# A nanobody against a DUF2911 domain

A tryptophan in one of the target's loops anchors this binding site, and the nanobody gathers side chains from all three of its CDRs around it. The target is a DUF2911 domain-containing protein from the Bacteroidota/Chlorobiota group.

Target sequence: MAGGHDGAEHAMHQNMPPMRANDSARPSPNAGVMQTIGTTTVMVHYSRPSAKGRTIFASSDDALVPLGKVWRTGANEATAVSFSGDVMIGGETLPAGTYGLFTIPGESEWTIIFNNVAEQWGSMGYDEAEDALRVMAAPISGGPAQEQFEISFENVTAEGGVMVLAWDDVRVPVSISVAG

Starting nanobody: QVQLVESGGGLVQAGGSLRLSCAASGRTLKNYVFGWFRQAPGKEREIVGAIDLAFDDTYYADSVRGRVTISRDYAQNTVYLQMNSLKPEDTAVYYCAALRHFYGYGGNWLKAADYWGQGTQVTVSS

Backbone model:
Amino acid sequence: MAGGHDGAEHAMHQNMPPMRANDSARPSPNAGVMQTIGTTTVMVHYSRPSAKGRTIFASSDDALVPLGKVWRTGANEATAVSFSGDVMIGGETLPAGTYGLFTIPGESEWTIIFNNVAEQWGSMGYDEAEDALRVMAAPISGGPAQEQFEISFENVTAEGGVMVLAWDDVRVPVSISVAG
Amino acid sequence: QVQLVESGGGLVQAGGSLRLSCAASGRTLKNYVFGWFRQAPGKEREIVGAIDLAFDDTYYADSVRGRVTISRDYAQNTVYLQMNSLKPEDTAVYYCAALRHFYGYGGNWLKAADYWGQGTQVTVSS
């Protein structure tokens, strides 16, 4: 299984994001979500920060996640996502693999970044030269405030689904489709 | 207008413990990462661990994981590095730094630092 050409290809079908440290209770707890879309497995590992009455998304540098600045899309290690097969994100192709998931929040558009370096703490190690894909997503604002950041999947069919990033009163839907 | 001052260094026997303090003065540094770094003689400065004040999460380098704890005191604007089970290889000058957490630096923690302390010596005798 390991090492040979078959081993490398079979390991790709078992793609998992890096395991997160679990040697103590984290203030932003580790979380994961798995969703199959058709025969493609999408696996996300992240950590869930809490709002705690703070300003989350705003243009001030005092915001937790300033608009226009890169964010690890969670807490602790950067969010990591793996795809067991090739996918289309927002109409753009992304090969099977494991990626760091970063975002740049904006008022009318968010940049959704899939970066080739899947394992890194925070966004300080982020290197734009390692981006595999950038797509735009339109945020939906003004809904009920959500205390903890959450990544979930909605409208899942055999052909696609929507990965939703949600925190505070903002939801960011990211369309994912799989080849038929 | 921000000063970082480390204290708490000294001479300790192997297996002992020390707590380092990093006191910040001047304006409050919201949403910064406070990093603890060390530089042994003849070596480059390396990260020991960090606390992200925005999310209250911590990172520890593999060489010290399980032996150190970073904590903070918001009332006194101070970050602590508790070091236990010290080894001679922990001998170094220890620095604290305040880093912007939302900029990418290609993994170069040193380039992320806006402010540095002057350092405190830790010597671990065998």

Residues are numbered sequentially along each chain, with no antibody numbering scheme. Every structure and binding outcome here is a computational prediction, and none has been measured.

The tryptophan is the target's W121. At the start, the binder surrounds it with V33, A50, D52, Y59 and W109, while the target's nearby M124 meets binder V33, L99 and W109. In CDR2, D52 and D57 form salt bridges with the target's R72, and F55 rests against target P49, L64, R72, A75 and W167. Each mutant is built on the running best and compared with it.

## The middle of CDR3

G107->Q is predicted to be neutral, so the starting design remains the running best. The glycine only brushes the target's M124 and G125, whereas glutamine reaches target D127. Binder H101 also gains a hydrogen bond to the backbone of target L64, but binder V33 lets go of target M124 and binder Y103 leaves target K69. The gains and losses may simply cancel.

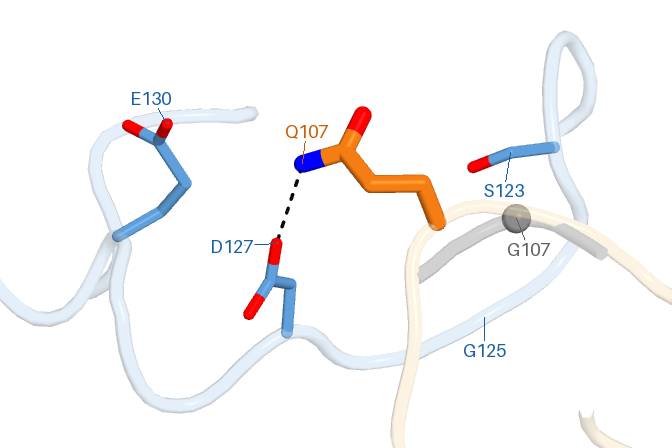
G107->Q near target S123, G125 and D127, with the old side chain in gray, the new one in orange and target residues in blue. Each close-up shows one of several predicted models, with close polar atoms joined by dashes; the text follows the consensus of the predictions, so the two can differ.

Y105->S is predicted to be strongly beneficial and becomes the running best. The tyrosine has no lasting contact with the target, and serine only grazes target Y126. Elsewhere, H101 gains the hydrogen bond to target L64 and Y103 leaves target K69, but both also happen in the neutral G107->Q mutant. The contacts therefore explain little. Perhaps shedding a bulky ring lets CDR3 settle more comfortably against the target.

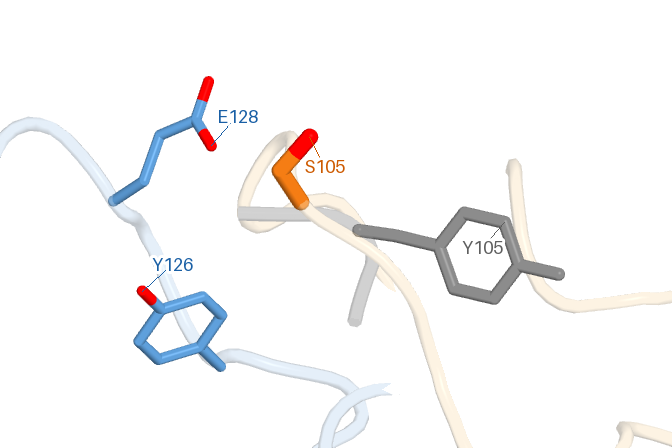
Y105->S near target Y126 and E128, with the old binder overlaid on the new pose.

## H101 and its neighbours

For H101->G/F102->A, the prediction is neutral, and the running best stays. The histidine's hydrogen bond to the backbone of target L64 disappears, as does the phenylalanine's packing against target P66 and K69. The two small replacements make only glancing contacts, including with target S123 and M124. It is surprising that so much side chain can go at no apparent cost.

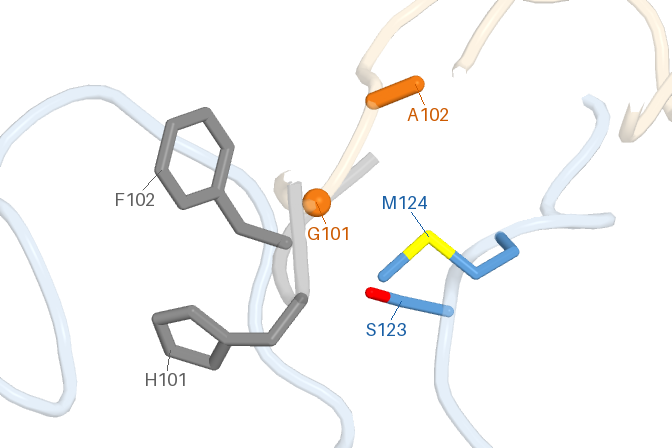
H101->G/F102->A near target S123 and M124, with the old binder overlaid on the new pose.

H101->G alone is predicted to be strongly deleterious and is dropped. Glycine trades the bond to target L64 for a backbone hydrogen bond to target S123, apparently a poor exchange. The previous mutant differs only in having A102, so alanine there seems to offset the loss of the histidine in this setting.

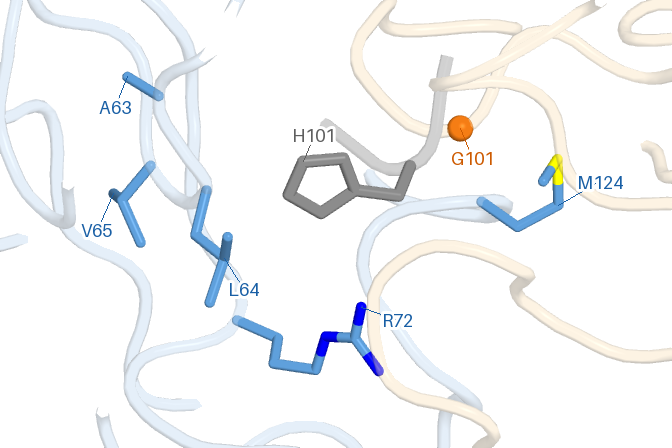
H101->G with target A63, L64, R72 and M124.

V33->I/H101->P is predicted to be deleterious and is also set aside. Isoleucine keeps the valine's contacts with target W121 and M124, but binder A50 loses touch with W121. Proline gives up the hydrogen bond to target L64 and only skims M124. Either crowding near the tryptophan or the missing histidine could be responsible.

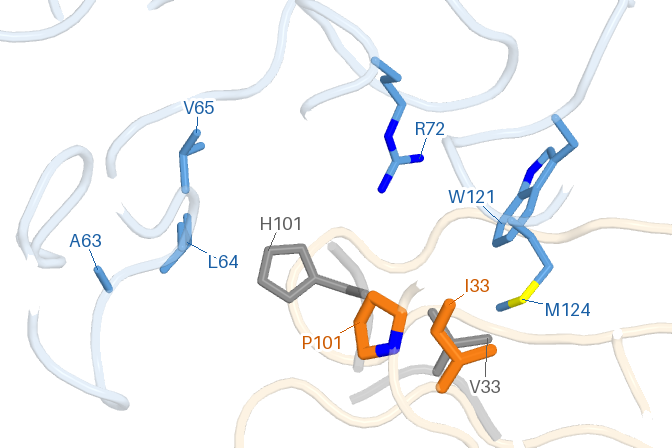
V33->I/H101->P with target L64, R72, W121 and M124.

## CDR2 between R72 and W121

D52->E/T58->N is predicted to be strongly deleterious, leaving the running best unchanged. Glutamate retains the salt bridge with target R72 and the contact with W121. N58 even adds a backbone hydrogen bond to W121, which threonine hardly reaches. However, binder N31 loses its bond to the backbone of target D62, A50 leaves target W121 and F102 leaves target P66. A longer acid might hold the same salt bridge while nudging its neighbours out of place, though the two substitutions cannot be separated.

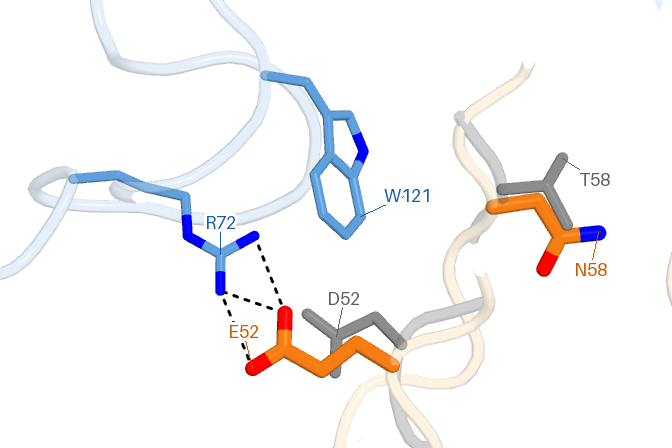
D52->E/T58->N beside target R72 and W121.

## The glycine-rich stretch of CDR3

H101->G/G104->A is predicted to be deleterious and is not kept. The hydrogen bond to target L64 goes again, and A104 makes only faint contact with target S123, M124 and Y126, where glycine grazed Y126. Binder N31 moves its hydrogen bond from target D62 to D61, and A50 slips off target W121. The penalty is smaller than for H101->G alone, so A104 may soften it.

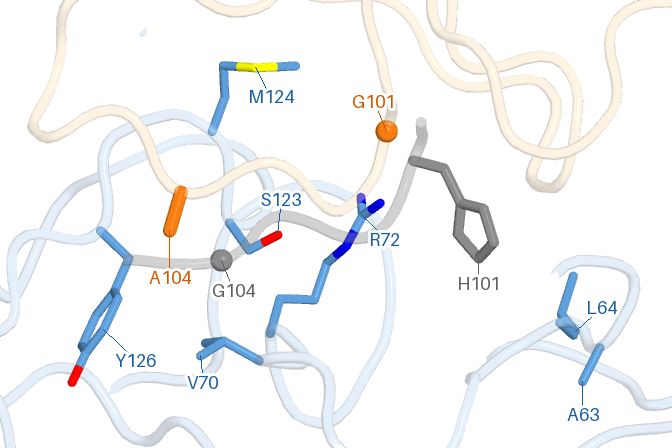
H101->G/G104->A with target L64, S123, M124 and Y126.

With G106->A, the predicted effect is strongly deleterious, and the glycine stays. It lies lightly against target Y126, while alanine holds no contact, and binder F102 loses target P66. Glycine can adopt backbone angles that are difficult for other residues, so the added methyl group may interfere with the loop's shape.

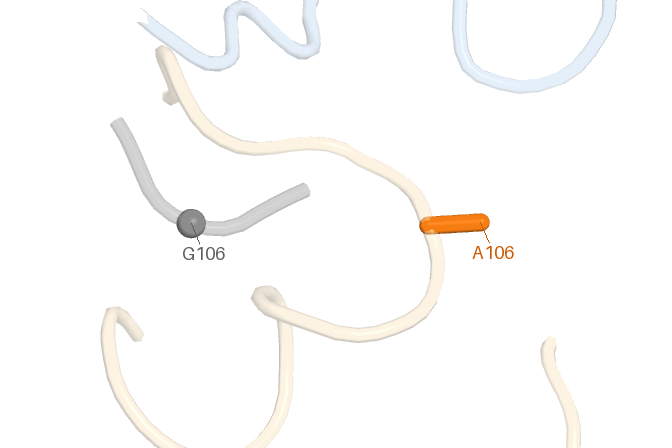
G106->A, with the old binder overlaid on the new pose and no target residue close enough to draw.

S105->L is likewise predicted to be strongly deleterious and is discarded. Both residues merely brush target Y126, but with leucine the binder loses H101's bond to target L64 and F102's contact with target P66. Serine now outperforms both tyrosine and leucine, which suggests that this position suits a small or polar side chain.

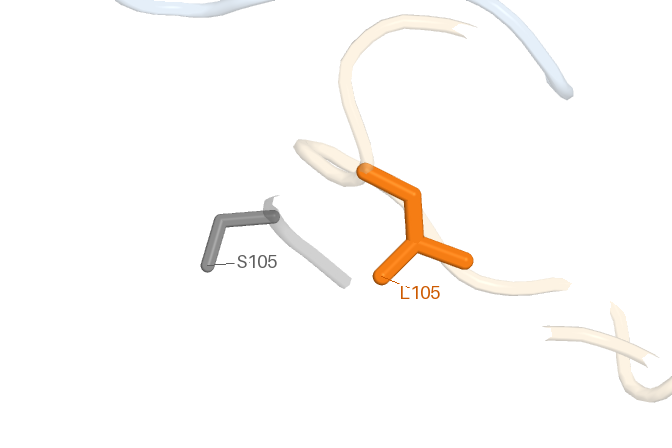
S105->L, with the old binder overlaid on the new pose and no target residue close enough to draw.

G107->A is predicted to be strongly deleterious, so the running best holds. In the current design, G107 forms a backbone-to-backbone hydrogen bond with target Y126. Alanine loses it and the nanobody sits differently, parting V33 from target M124, H101 from target L64 and W109 from target W121. Size alone is an unlikely cause, since glutamine was tolerated here. That mutant still had Y105, however, and no such bond to lose, so the glycine may matter only once the loop lies against Y126.

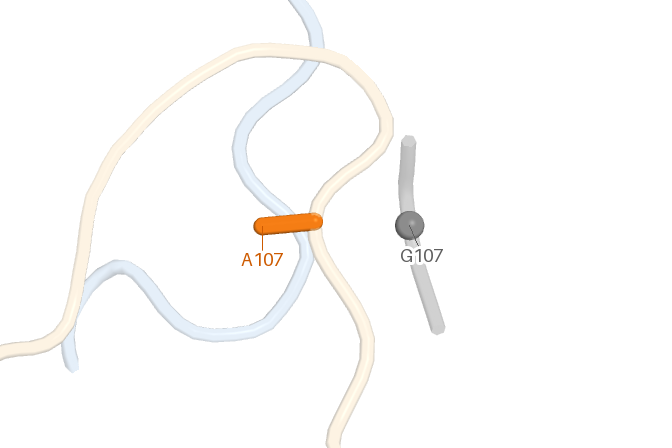
G107->A, with the old binder overlaid on the new pose and no target residue close enough to draw.

## CDR3 beside P66 and K69

F102->A/Y103->V is predicted to be beneficial and becomes the running best. Position 102 leaves target P66 and K69 and, as alanine, rests against target M124. Y103 only grazed target S123 and M124, and valine makes no persistent contact. Binder H101 gives up its bond to target L64 and takes over P66 and K69, while binder R100 gains a hydrogen bond to the backbone of target A63. Removing the two aromatic rings seems to let the loop rearrange, although the credit belongs to the pair.

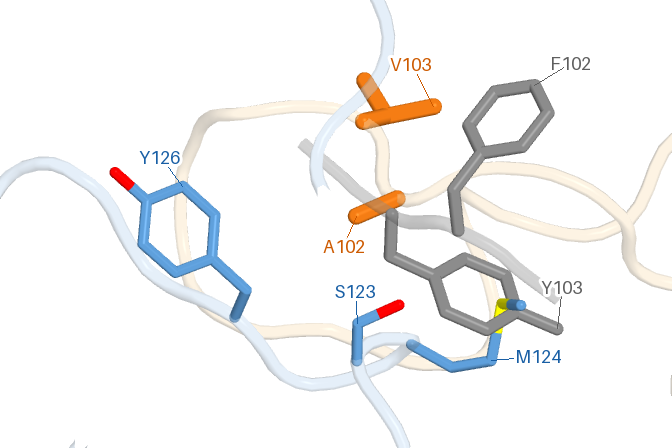
F102->A/Y103->V near target S123, M124 and Y126, with the old binder overlaid on the new pose.

On this new background, H101->G is predicted to be strongly deleterious and is rejected. The histidine ring now lies against target P66 and K69, and glycine keeps only a trace of the K69 contact. A new backbone hydrogen bond from binder R100 to K69 does not make up for it. CDR2 changes too: D56 leaves target P27, and D57 swaps its bonds with target R26 and W121 for bonds with R72 and the N76 backbone. A102 was present when the histidine proved dispensable earlier, so its importance probably depends on the rest of the loop, including position 103.

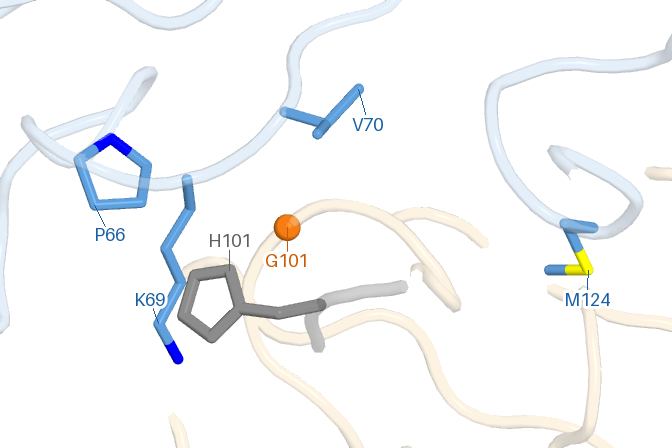
H101->G with target P66, K69, V70 and M124.

## The aspartates of CDR2

A50->L/D52->S is predicted to be strongly deleterious and goes no further. Both positions still touch target W121, but serine cannot form the salt bridge with target R72. Binder D57 turns to R72 instead, abandoning its salt bridge with target R26 and its hydrogen bond to W121, and binder N31 loses its bond to target D62. One aspartate apparently cannot cover both arginines, though a bulky leucine beside the tryptophan could also contribute.

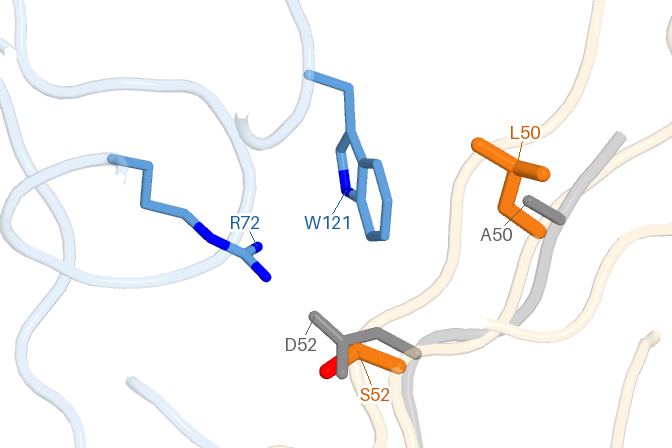
A50->L/D52->S beside target R72 and W121.

The prediction for D57->R is strongly deleterious, and the aspartate is retained. D57 pairs with target R26, lies against N76 and hydrogen bonds to W121. With arginine, the complex cannot be modelled reliably, so its new contacts are unknown. Repulsion is a likely cause, since a long, positive side chain replaces an acid near target R26 and R72.

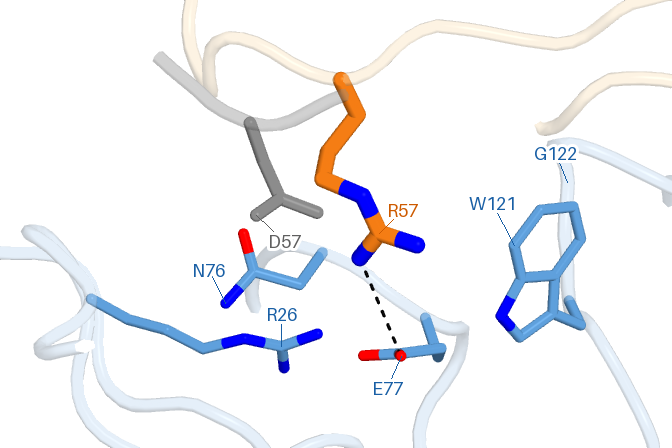
D57->R with target R26, N76, E77 and W121.

D52->L/S105->P is predicted to be strongly deleterious and is not carried forward. Again, no trustworthy binding arrangement emerges. Leucine has no charge with which to replace the aspartate's salt bridge to target R72. S105 makes no lasting contact in the running best, but proline would constrain the CDR3 backbone. Either substitution could account for the result.

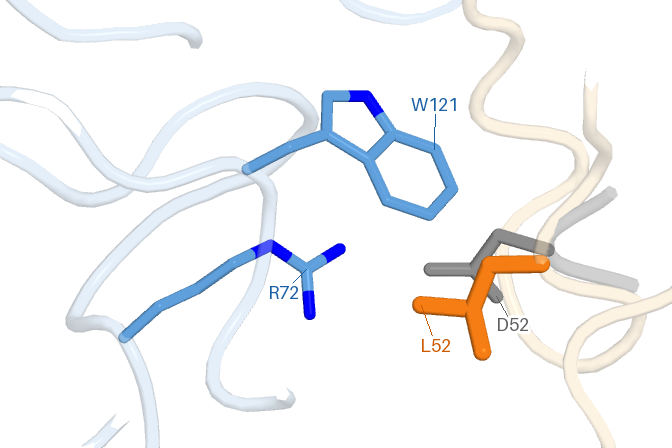
The D52->L substitution beside target R72 and W121.

## CDR3 beside D127

G106->A, now in the loop carrying A102 and V103, is predicted to be strongly deleterious, and the running best stands. The glycine just reaches target D127, and alanine loses even that. The nanobody changes position, separating H101 from target P66 and W109 from target W121. The same penalty on two backgrounds supports a role for G106 in shaping the loop.

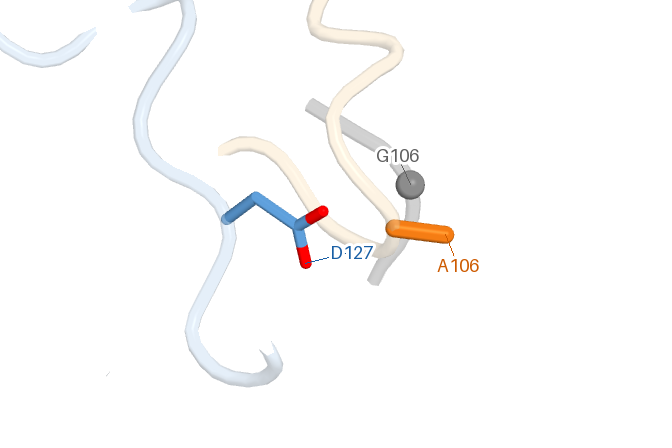
G106->A near target D127.

## The whole interface

The best design overall carries F102->A/Y103->V/Y105->S. It is predicted to bind far better than the starting nanobody, and its interface is modelled with confidence.

Final nanobody: QVQLVESGGGLVQAGGSLRLSCAASGRTLKNYVFGWFRQAPGKEREIVGAIDLAFDDTYYADSVRGRVTISRDYAQNTVYLQMNSLKPEDTAVYYCAALRHAVGSGGNWLKAADYWGQGTQVTVSS

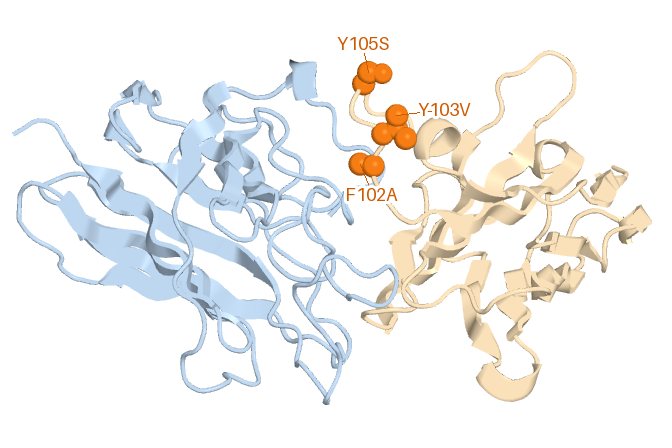
The final complex, with the target in pale blue, the binder in pale orange and side chains that differ from the start as orange spheres.

The predictions favor a binder that encloses the target's W121 and M124 with hydrophobic side chains: V33, A50, Y59 and W109 at the tryptophan, and L99, A102 and W109 at the methionine. Binder F55 supplies an aromatic ring against target P49, L64, R72 and A75. Most of these positions are never varied, so their support comes from the modelled contacts.

Facing the target's R72 and R26, the predictions favor aspartates at binder positions 52 and 57, although position 52 is only tested alongside other substitutions. In CDR3, they favor histidine at 101 against target P66 and K69, the smaller A102 and V103 as a pair, serine at 105, and glycines at 106 and 107. They argue against a positive charge at 57, bulky hydrophobic residues at 105, and alanine at 106 or 107, where even a residue with little contact appears to govern how the rest of the nanobody meets the target.